# Antibody Fv design against HypA

The target is the hydrogenase maturation factor HypA from Bacteroidota.

Target sequence: MKKKHMHELSIAVNIVEIAEEEAKRAGVGEVLEITLEIGSLSGIVREALEFALGEAKKDSVLQNSEIKITEIKAMAKCSSCGNEFEAREVYDPCTKCDNPFSDIISGKDLVVRSIVI

Starting Fv, with heavy chain (HC) and light chain (LC) each numbered sequentially: VH: EVQLQESGPSLVKPSQTLSLTCSVTGDSLTSRSWSWIRKFPGNKLEYMGYILRRGDTSYHPSLKSRISITRDTSKNQHYLQLSSVTTEDTATYYCANNKLSYWGEGTLVTVSA VL: DIVLTQSPATLSVTPGDSVSLSCRASQSIVKFLHWYQQKSHESPRLLIKYANERASGIPSRFSGSGSGTDFTLSINSVETEDFGMYFCQQSYIILYTFGGGTKLEIK

Predicted complex (target, then binder):
């Protein structure tokens, strides 16, 4: 439990730092809402992130913010035909040409989508 | 339970630097952001500035040229320095967390010749 | 800077009275207003956060309301330990500001 939360805690701390930087740039001490997108290939457990954010947001601009989390499907682009398709695993073949080589173009990380001040 | 305690001299001469220490127990310095506040005679409260978890600081514009907030995470202490003090800096000085839910006991600092 | 104007400056009441203290902001601070009590020779004590949320351990006779620019702290049936100074504080605009205070005193 603690080891699992230590990984997501580092992510949560980084999210708080991003929000703090944006709030300082805008001259505000509170963020109204932050929206996060968790990629399906990110390895991030939503519940662990929510718990970690509950701790990391204390005493920050996010302390009383609405935190929205959306899970998104990873997308790949075929290196041969350029087809863009959902990647359920890192090595999924292209859905059009069956090429086993593609680049993951989105959905492998957590993204801070928006911050509302 | 988070506890804060201010320490430092109670009397400082004009033109000198006021230096105060905030000792924190019950939490690590890097788990929170920390603030300094002062209360003037006549019950006027002034927020002086803060230091974030990463060590970034921000200061009241009227104090910006004279104030420094620093920390020593190994001692779990953060510090206020206010240079070139005048009698108008006489106040009770408080340390607190950034959201001001935990306050130190306060220390009266008198600036007098 | 956001100016917070508290009124009245002094409020004289008998224990058991119910009172309201006002804090008006010079511009909208949404709900980011907090109330503190400070008794003689003590540190400020957080009572209400985010306009209407009681802080931990605060008796239910304390309540807060308002948003935008107009905020109220209500004390239902003042007790003898409630006398002292009351301050509002905004956290919406960076470098927080405090109101000038309301002194609650025994009549």
């Amino acid at each position: 439990m603690k080891k699992k939360h230590m990984h997501e805690l580092s992510i949560a701390v980084n999210i708080v730092e991003i929000a703090e930087e944006e709030a300082k740039r805008a001259g505000v001490g509170e963020v109204l809402e932050i929206t996060l997108e968790i990629g399906s290939l990110s390895g991030i457990v939503r519940e662990a992130l929510e718990f970690a954010l509950g701790e990391a947001k204390k005493d920050s601009v996010l302390q009383n913010s609405e935190i929205k989390i959306t899970e998104i499907k990873a997308m790949a682009k075929c290196s041969s035909c350029g087809n863009e398709f959902e990647a359920r695993e890192v090595y999924d073949p292209c859905t059009k040409c069956d090429n086993p080589f593609s680049d993951i173009i989105s959905g492998k990380d957590l993204v801070v989508r928006s911050i509302v001040i | 339970e988070v506890q804060l305690q201010e320490s430092g001299p109670s009397l400082v001469k004009p033109s000198q630097t006021l230096s105060l220490t905030c000792s924190v127990t019950g939490d690590s310095l890097t788990s929170r952001s920390w603030s300094w506040i002062r209360k003037f005679p006549g019950n006027k409260l002034e927020y002086m500035g803060y230091i974030l978890r990463r060590g970034d600081t921000s200061y009241h514009p009227s104090l910006k040229s004279r104030i420094s907030i620093t920390r020593d995470t190994s001692k779990n202490q953060h510090y206020l320095q206010l240079s070139s003090v005048t009698t108008e800096d006489t106040a009770t000085y408080y340390c607190a967390n950034n959201k001001l839910s935990y306050w130190g006991e306060g220390t009266l600092v008198t600036v007098s010749a | 800077d956001i100016v917070l104007t508290q009124s009245p400056a002094t409020l004289s009441v008998t224990p058991g009275d119910s009172v309201s203290l006002s804090c008006r902001a010079s511009q909208s601070i949404v709900k980011f207003l907090h109330w503190y009590q400070q008794k003689s020779h003590e540190s400020p004590r957080l009572l209400i956060k985010y306009a209407n949320e009681r802080a931990s351990g605060i008796p239910s006779r304390f309540s807060g309301s308002g948003s935008g620019t107009d905020f109220t702290l209500s004390i239902n049936s003042v007790e003898t330990e409630d006398f002292g100074m009351y301050f509002c504080q905004q956290s919406y605009i960076i470098l927080y500001t405090f109101g000038g205070g309301t002194k609650l005193e025994i009549k």

Every structure and outcome here is a computed prediction, and none rests on a binding measurement.

## CDR-L1, CDR-H2 and the base of CDR-L3

The first trial is LC V30D, in CDR-L1, and it scores level with the starting design. The valine has no stable contact with the target, and the aspartate only grazes target L32. This position seems too peripheral for the switch from a hydrophobic side chain to an acid to matter. The starting design remains the current lead.

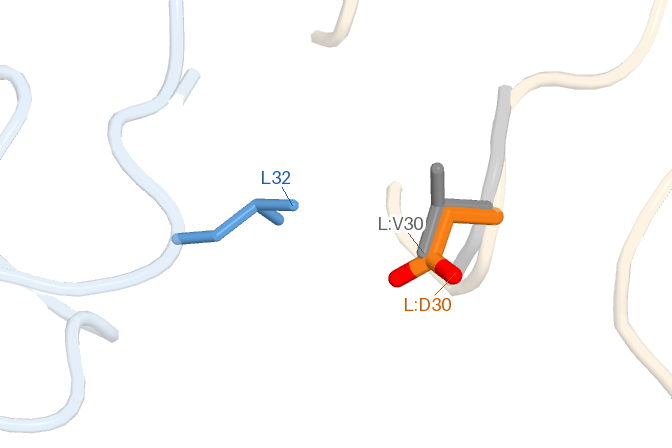
LC V30D near target L32, with the old side chain in gray, the new one in orange and target residues in blue. Dashes in these pictures mark polar contacts in a single prediction; the discussion ignores those that don't recur across predictions.

The second trial combines HC R53K with LC K31R, F32W and Y92F, and the result is a far poorer predicted binder. In the current lead, HC R53 in CDR-H2 hydrogen-bonds to the backbone of target A56 and K58. In CDR-L1, LC K31 brushes target N64, while LC F32 rests against target E30 and L32. LC Y92, in CDR-L3, forms a main-chain hydrogen bond with target G29.

The variant cannot be placed reliably on the target, so there are no new contacts to compare. Each substitution is chemically conservative, but the loss cannot be assigned to any one of them. All are dropped.

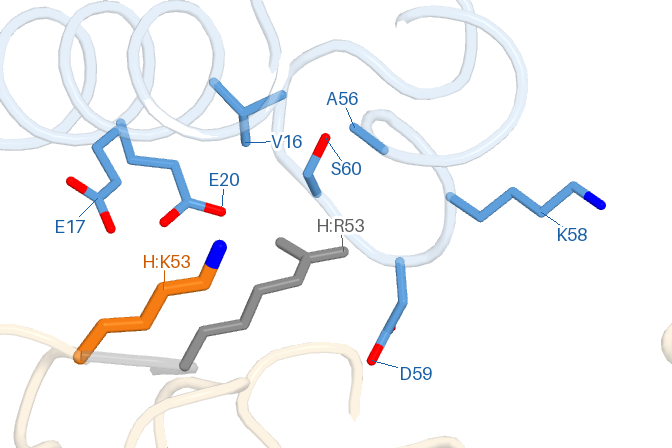
HC R53K with target V16, E17, E20, A56, K58, D59 and S60.

HC R54K, in CDR-H2, leaves predicted affinity about where it was. The arginine lies against target E17, on a helix, and forms a salt bridge with target E21. Lysine keeps the positive charge and the E17 contact but not the bridge, which suggests that this ion pair contributes little. The current lead keeps its arginine.

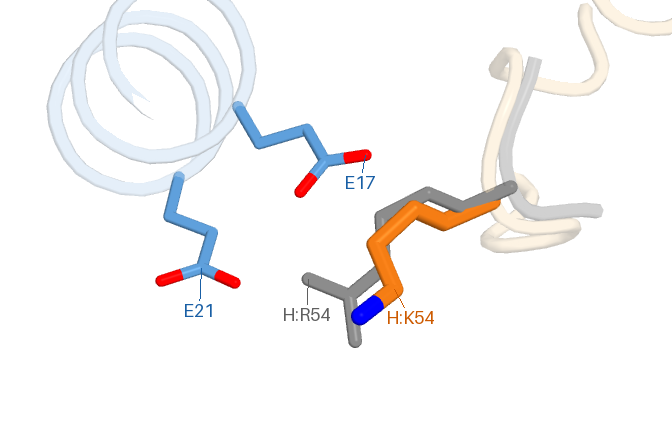
HC R54K beside target E17 and E21.

With LC S91H, in CDR-L3, the design again scores about the same as the current lead. The serine sits against target E30 and hydrogen-bonds to it, whereas the larger histidine only skims target G29 and E30. Nearby, LC Y92 gains contact with target V28 and E30, and LC Y96 with target G29. Farther away, the backbone hydrogen bond from HC T57 to target K24 disappears. The gains and losses may simply cancel, and the mutation is not carried forward.

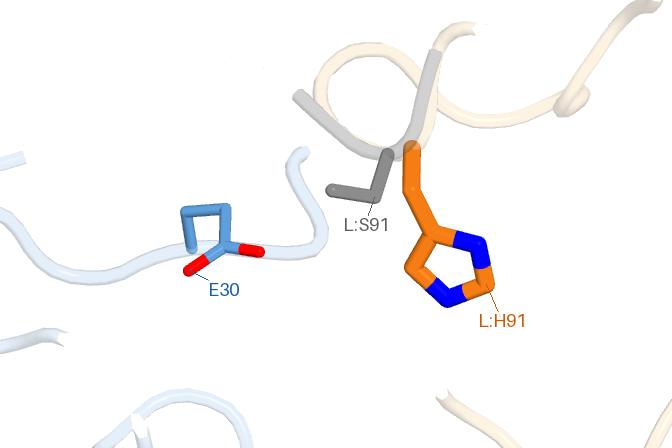
LC S91H next to target E30.

After LC F32V, the Fv is predicted to bind much worse. The phenylalanine ring in CDR-L1 covers target E30 and the hydrophobic strand residue L32. With valine, the model finds no dependable binding arrangement. A short, branched side chain probably cannot span the same surface. The earlier combination containing tryptophan here also did badly, so there is no evidence that any large aromatic residue will do. LC F32 stays.

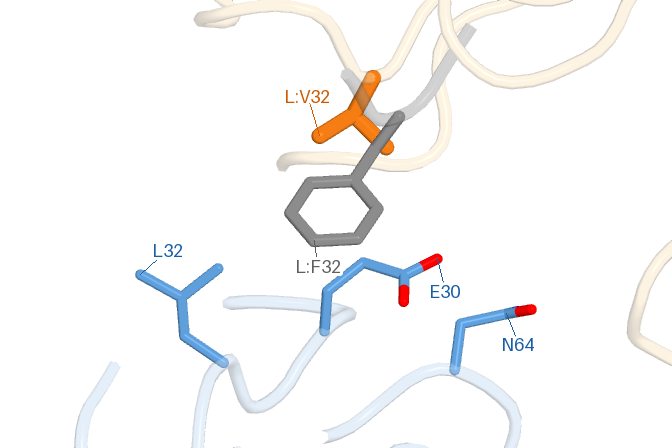
LC F32V with target E30, L32 and N64.

## Around target E20, E30 and D59

LC Y92K, in CDR-L3, improves the modelled interface. Lysine retains the main-chain hydrogen bond that tyrosine makes with target G29, as is reasonable for a bond that involves no side chain. The new contacts are elsewhere: HC R53 forms a salt bridge with target E20, and LC Y50 settles against target E30.

A positive charge may suit the surroundings of the acidic E30, but the lysine makes no salt bridge of its own, so its direct contacts do not explain the gain. This variant becomes the current lead.

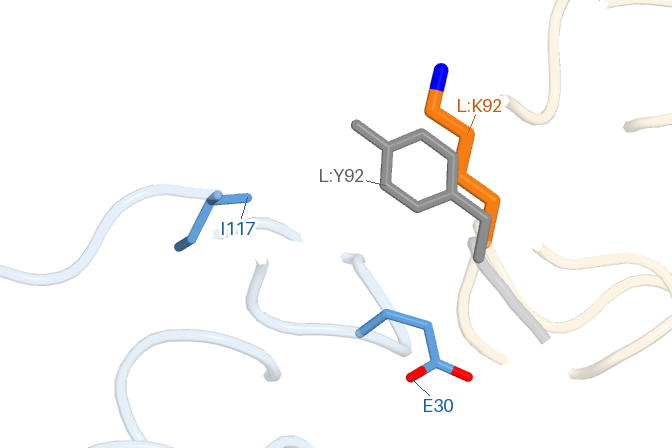
LC Y92K with target E30 and I117.

Tried alone on this new background, HC R53K lowers predicted affinity. The arginine both pairs with target E20 and hydrogen-bonds to the backbone of target A56 and K58. Lysine preserves the backbone bonds but loses the salt bridge. Arginine's broad guanidinium group can donate hydrogen bonds in several directions, and it probably serves these separate partners better than lysine's single amino group. HC R53 is retained.

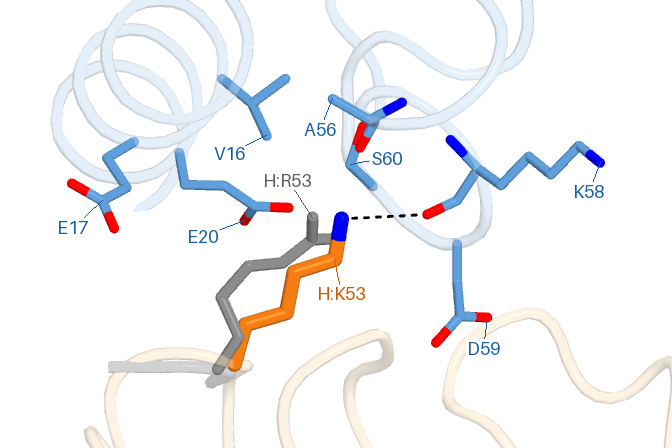
HC R53K among target V16, E17, E20, A56, K58, D59 and S60.

LC H34R, at the end of CDR-L1, scores far below the current lead. The histidine makes only a glancing contact with target E30, and the arginine variant has no trustworthy placement on the target. The contacts do not account for so large a loss. One possibility is that this position, which typically lies near the junction of the two variable domains, has no room for a long charged side chain, even with a target acid nearby. The mutation is discarded.

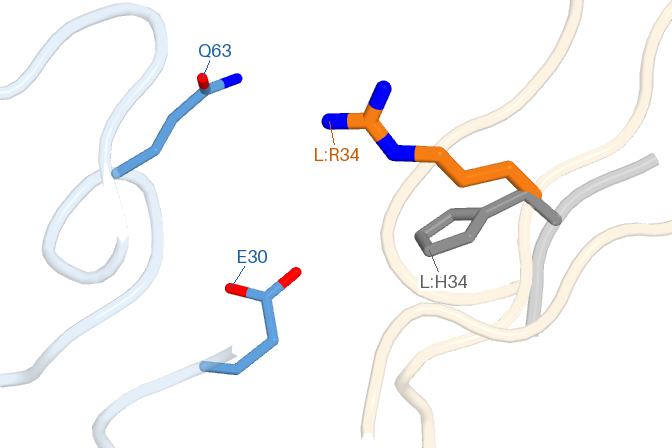
LC H34R near target E30 and Q63.

With HC R32N, in CDR-H1, the modelled interface deteriorates sharply. The arginine lies against target D59, a loop residue that CDR-H3 also engages. Once it is replaced by asparagine, the position of the Fv on the target becomes uncertain. Asparagine is both shorter and neutral, so the likely cost is a loss of reach and of positive charge beside this aspartate. The current lead is unchanged.

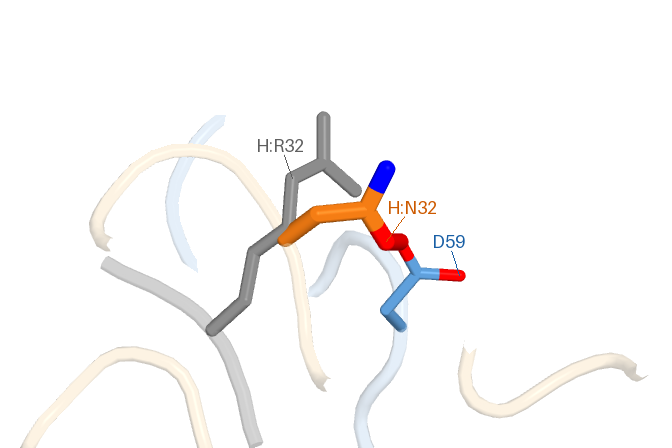
HC R32N beside target D59.

## CDR-H3 and its neighbouring loops

HC N98R, in CDR-H3, gives a better predicted binder. The asparagine contributes only a hydrogen bond from its own backbone to target D59. Arginine lies against D59, hydrogen-bonds to that residue's backbone and reaches target E20 to form a salt bridge, linking a target loop to a helix.

There are apparent costs: HC R53 gives up its own bridge to E20, and HC R32 comes close to the like-charged target K58. The long, positive side chain at HC 98 seems to more than make up for them, and the variant becomes the current lead.

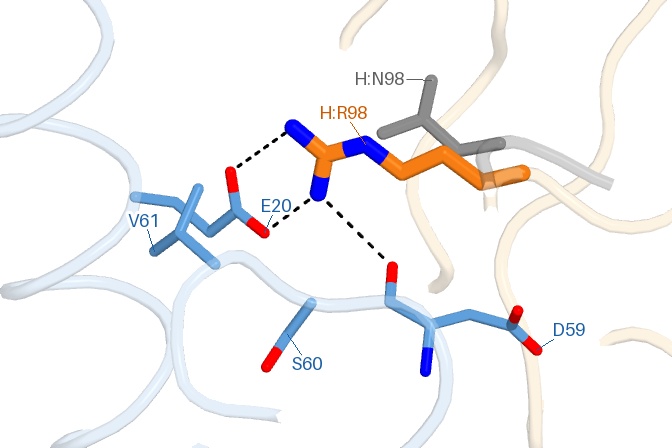
HC N98R with target E20, D59, S60 and V61.

HC R54S makes no real difference to predicted binding. In the current lead, this CDR-H2 arginine lies against target E17 and now forms its salt bridge with that residue. Serine has neither the length nor the charge to do so and makes only faint contact with E17. Since lysine was also tolerated, the position appears to add little despite its ion pair. The mutation is not adopted.

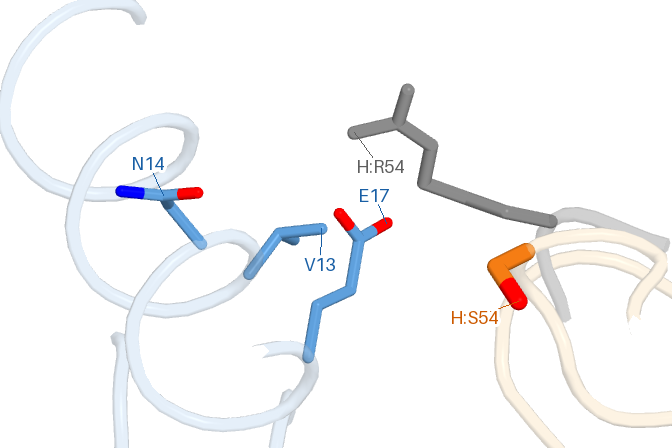
HC R54S facing target V13, N14 and E17.

The next trial joins HC S33A and K99S with LC I93Y and I94L, and predicted affinity rises. HC 33, in CDR-H1, only brushes target D59 as either serine or alanine. In CDR-H3, HC K99 forms a salt bridge with target E30, hydrogen-bonds to the backbone of target G29 and lies against target D59 and Q63. Serine gives up the E30 and G29 interactions, keeps the bond from its own backbone to D59 and adds hydrogen bonds to D59 and Q63.

In CDR-L3, LC I93 just reaches the target's G27–G29 loop, while tyrosine makes a firmer contact with target V28. LC L94 keeps the isoleucine's main-chain bond with target G27, but its contacts move from target K24 and G27 to G27, V28 and G29. Around these changes, new hydrogen bonds run from HC R98 to the target G29 backbone, from LC Y50 to target Q63 and from LC K92 to the target E30 backbone.

A closer fit to the target's loops may outweigh the lost salt bridge, although no single mutation can be credited. All four enter the current lead.

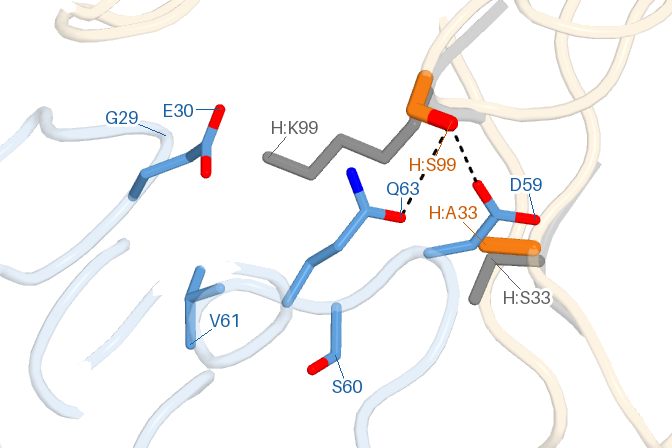
HC K99S and S33A with target G29, E30, D59, S60, V61 and Q63.

HC R53N and R98S, together with LC K92L and Y93I, score well below the current lead, a large loss. Before the change, HC R53 lies against target A56 and bonds to its backbone, and HC R98 connects target E20, G29, D59 and S60. LC K92 bonds to the backbone of target G29 and E30, and LC Y93 covers target V28.

The variant yields no credible model of the complex. Removing three positive charges from a binder facing an acidic surface is a plausible cause, but the individual effects cannot be separated. None of the mutations is kept.

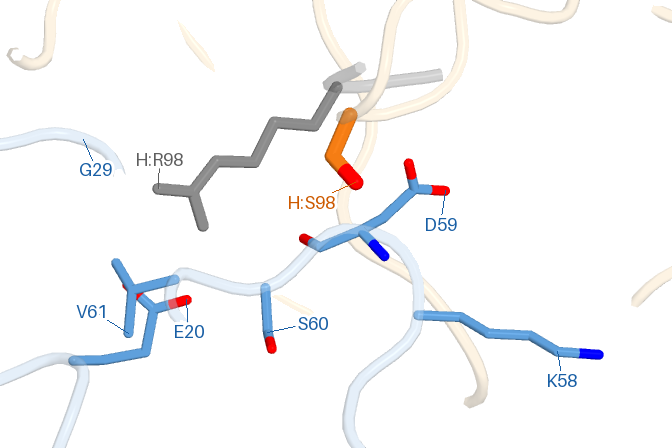
HC R98S, with the variant laid onto the earlier design's pose, among target E20, G29, K58, D59, S60 and V61.

## Side chains facing the acidic loops

With LC Y50D, in CDR-L2, the design is predicted to bind worse. The tyrosine hydrogen-bonds to target E30 and Q63 and rests against E30 and N64. Aspartate contacts and hydrogen-bonds to N64, but loses the other interactions and brings a negative charge close to E30.

LC V30 gains contact with target L32, and LC K31 bonds to the backbone of target N64. These additions apparently cannot offset the missing phenol ring and the likely repulsion. LC Y50 stays.

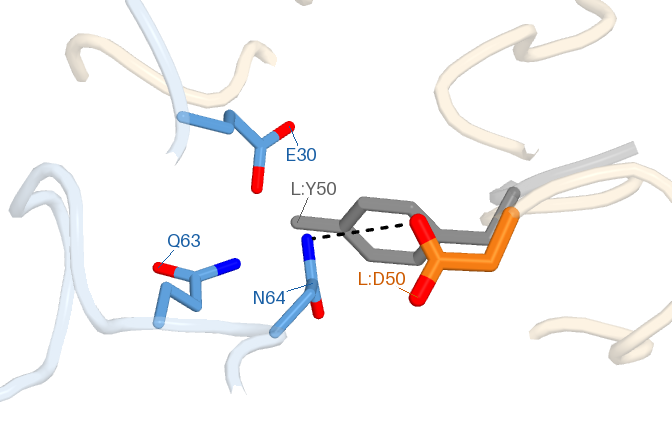
LC Y50D with target E30, Q63 and N64.

Predicted affinity falls with HC R98H. Histidine still lies against target D59, but it lacks the arginine's salt bridge with target E20, its bonds to the G29 and D59 backbone and its contact with S60. LC Y96 also loses its hold on target G29. Being shorter and mostly uncharged at neutral pH, histidine probably cannot tie these parts of the target together. The current lead keeps HC R98.

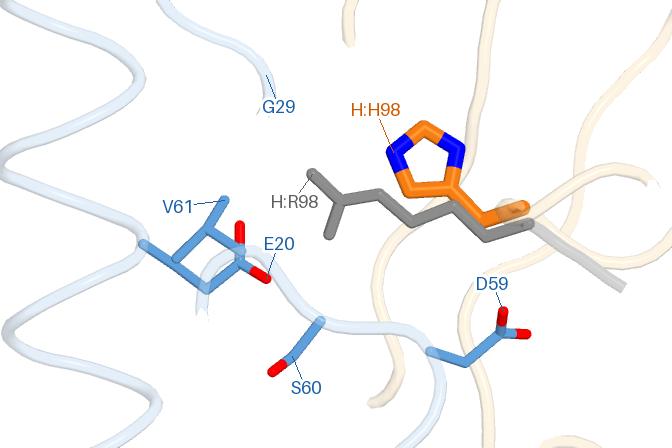
HC R98H among target E20, G29, D59, S60 and V61.

HC R32Q is a poorer predicted binder than the current lead. On this background, the arginine both lies against target D59 and forms a salt bridge with it. Glutamine avoids the like-charge approach to target K58 but scarcely reaches D59.

The effect spreads to other loops. HC R98 and LC Y96 lose their hydrogen bonds to the target G29 backbone, and HC R98 stops resting against D59, though it gains a bond to it from its own backbone. Both neutral amides tried at HC 32 lose ground, suggesting that a long cation beside D59 is worth the proximity to K58. The arginine remains.

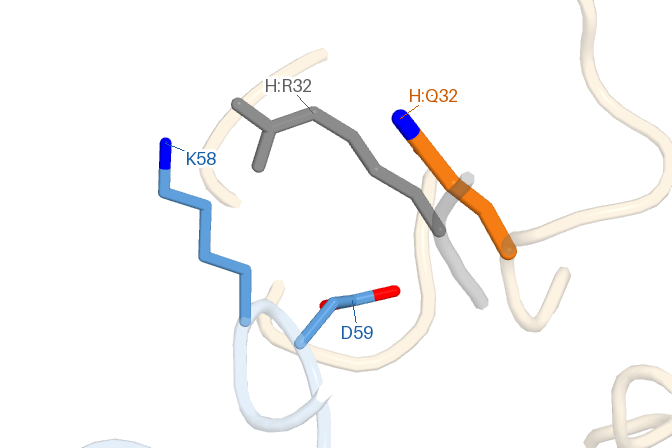
HC R32Q near target K58 and D59.

A combination of HC A33S and R98K with LC K92Y and L94I makes the modelled interface deteriorate. Three of these mutations restore starting residues. HC S33, like alanine, only grazes target D59. HC K98 keeps a positive charge and contact with D59, but none of the arginine's other interactions. LC Y92 retains the main-chain bond with target G29 and loses the bond to the E30 backbone. LC I94 still bonds to target G27, while trading contact with G29 for K24.

LC Y50 also lets go of target E30, and LC Y93 of target V28. The result is consistent with the single trials favoring HC R98 and LC K92, but it does not isolate any mutation. The set is rejected.

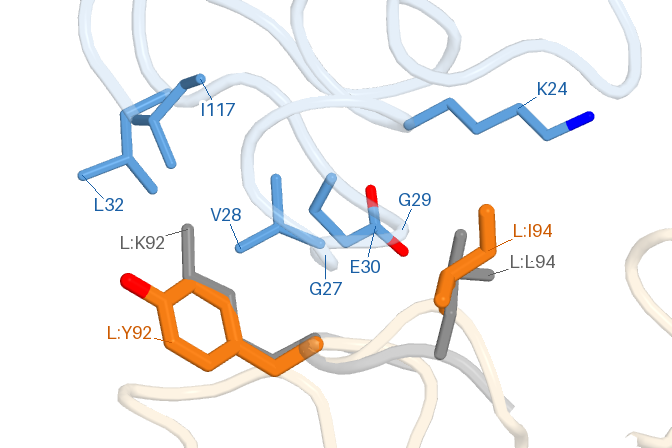
LC L94I and K92Y with target K24, G27, V28, G29, E30, L32 and I117.

## The resulting complex

The best design overall carries HC S33A, N98R and K99S with LC Y92K, I93Y and I94L. It is predicted to bind far better than the starting Fv, and confidence in its modelled interface is moderate.

Final Fv sequence: VH: EVQLQESGPSLVKPSQTLSLTCSVTGDSLTSRAWSWIRKFPGNKLEYMGYILRRGDTSYHPSLKSRISITRDTSKNQHYLQLSSVTTEDTATYYCANRSLSYWGEGTLVTVSA VL: DIVLTQSPATLSVTPGDSVSLSCRASQSIVKFLHWYQQKSHESPRLLIKYANERASGIPSRFSGSGSGTDFTLSINSVETEDFGMYFCQQSKYLLYTFGGGTKLEIK

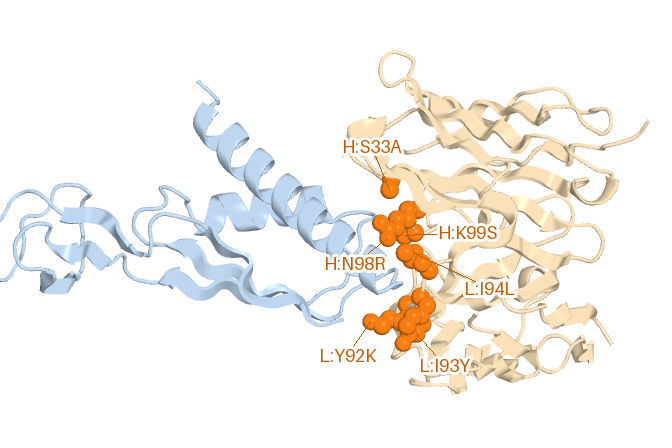
The whole final complex, with the target in pale blue, the binder in pale orange and side chains that differ from the start as orange spheres.

## What HypA wants from a binder

The predictions favor long, positive side chains around target E20 and D59. Arginine at HC 98 connects the helix bearing E20 to the loops bearing G29 and D59, and arginine at HC 32 pairs with D59. At HC 53, beside the target A56 backbone, arginine outperforms lysine where the two are compared alone. Small polar residues, HC N97 and S99, complete the hydrogen bonding around D59, although the serine is supported only as part of a combination.

Around target E30, the models favor aromatic side chains: phenylalanine at LC 32 to cover E30 and L32, and tyrosine at LC 50 to bond with E30 and Q63. CDR-L3 holds the target's G27–G29 loop through main-chain hydrogen bonds, with lysine preferred to tyrosine at LC 92. LC Y93 and L94 supply contact with target V28, again with support only as a group.

The predictions argue against neutral replacements at HC 32 or 98, a small side chain at LC 32, an acid at LC 50 and arginine at LC 34. HC 54 and LC 30 and 91 tolerate the substitutions tried. A salt bridge alone is therefore a weak guide here: the one at HC 54 appears dispensable, while the arginines engaging target D59 are predicted to be costly to replace.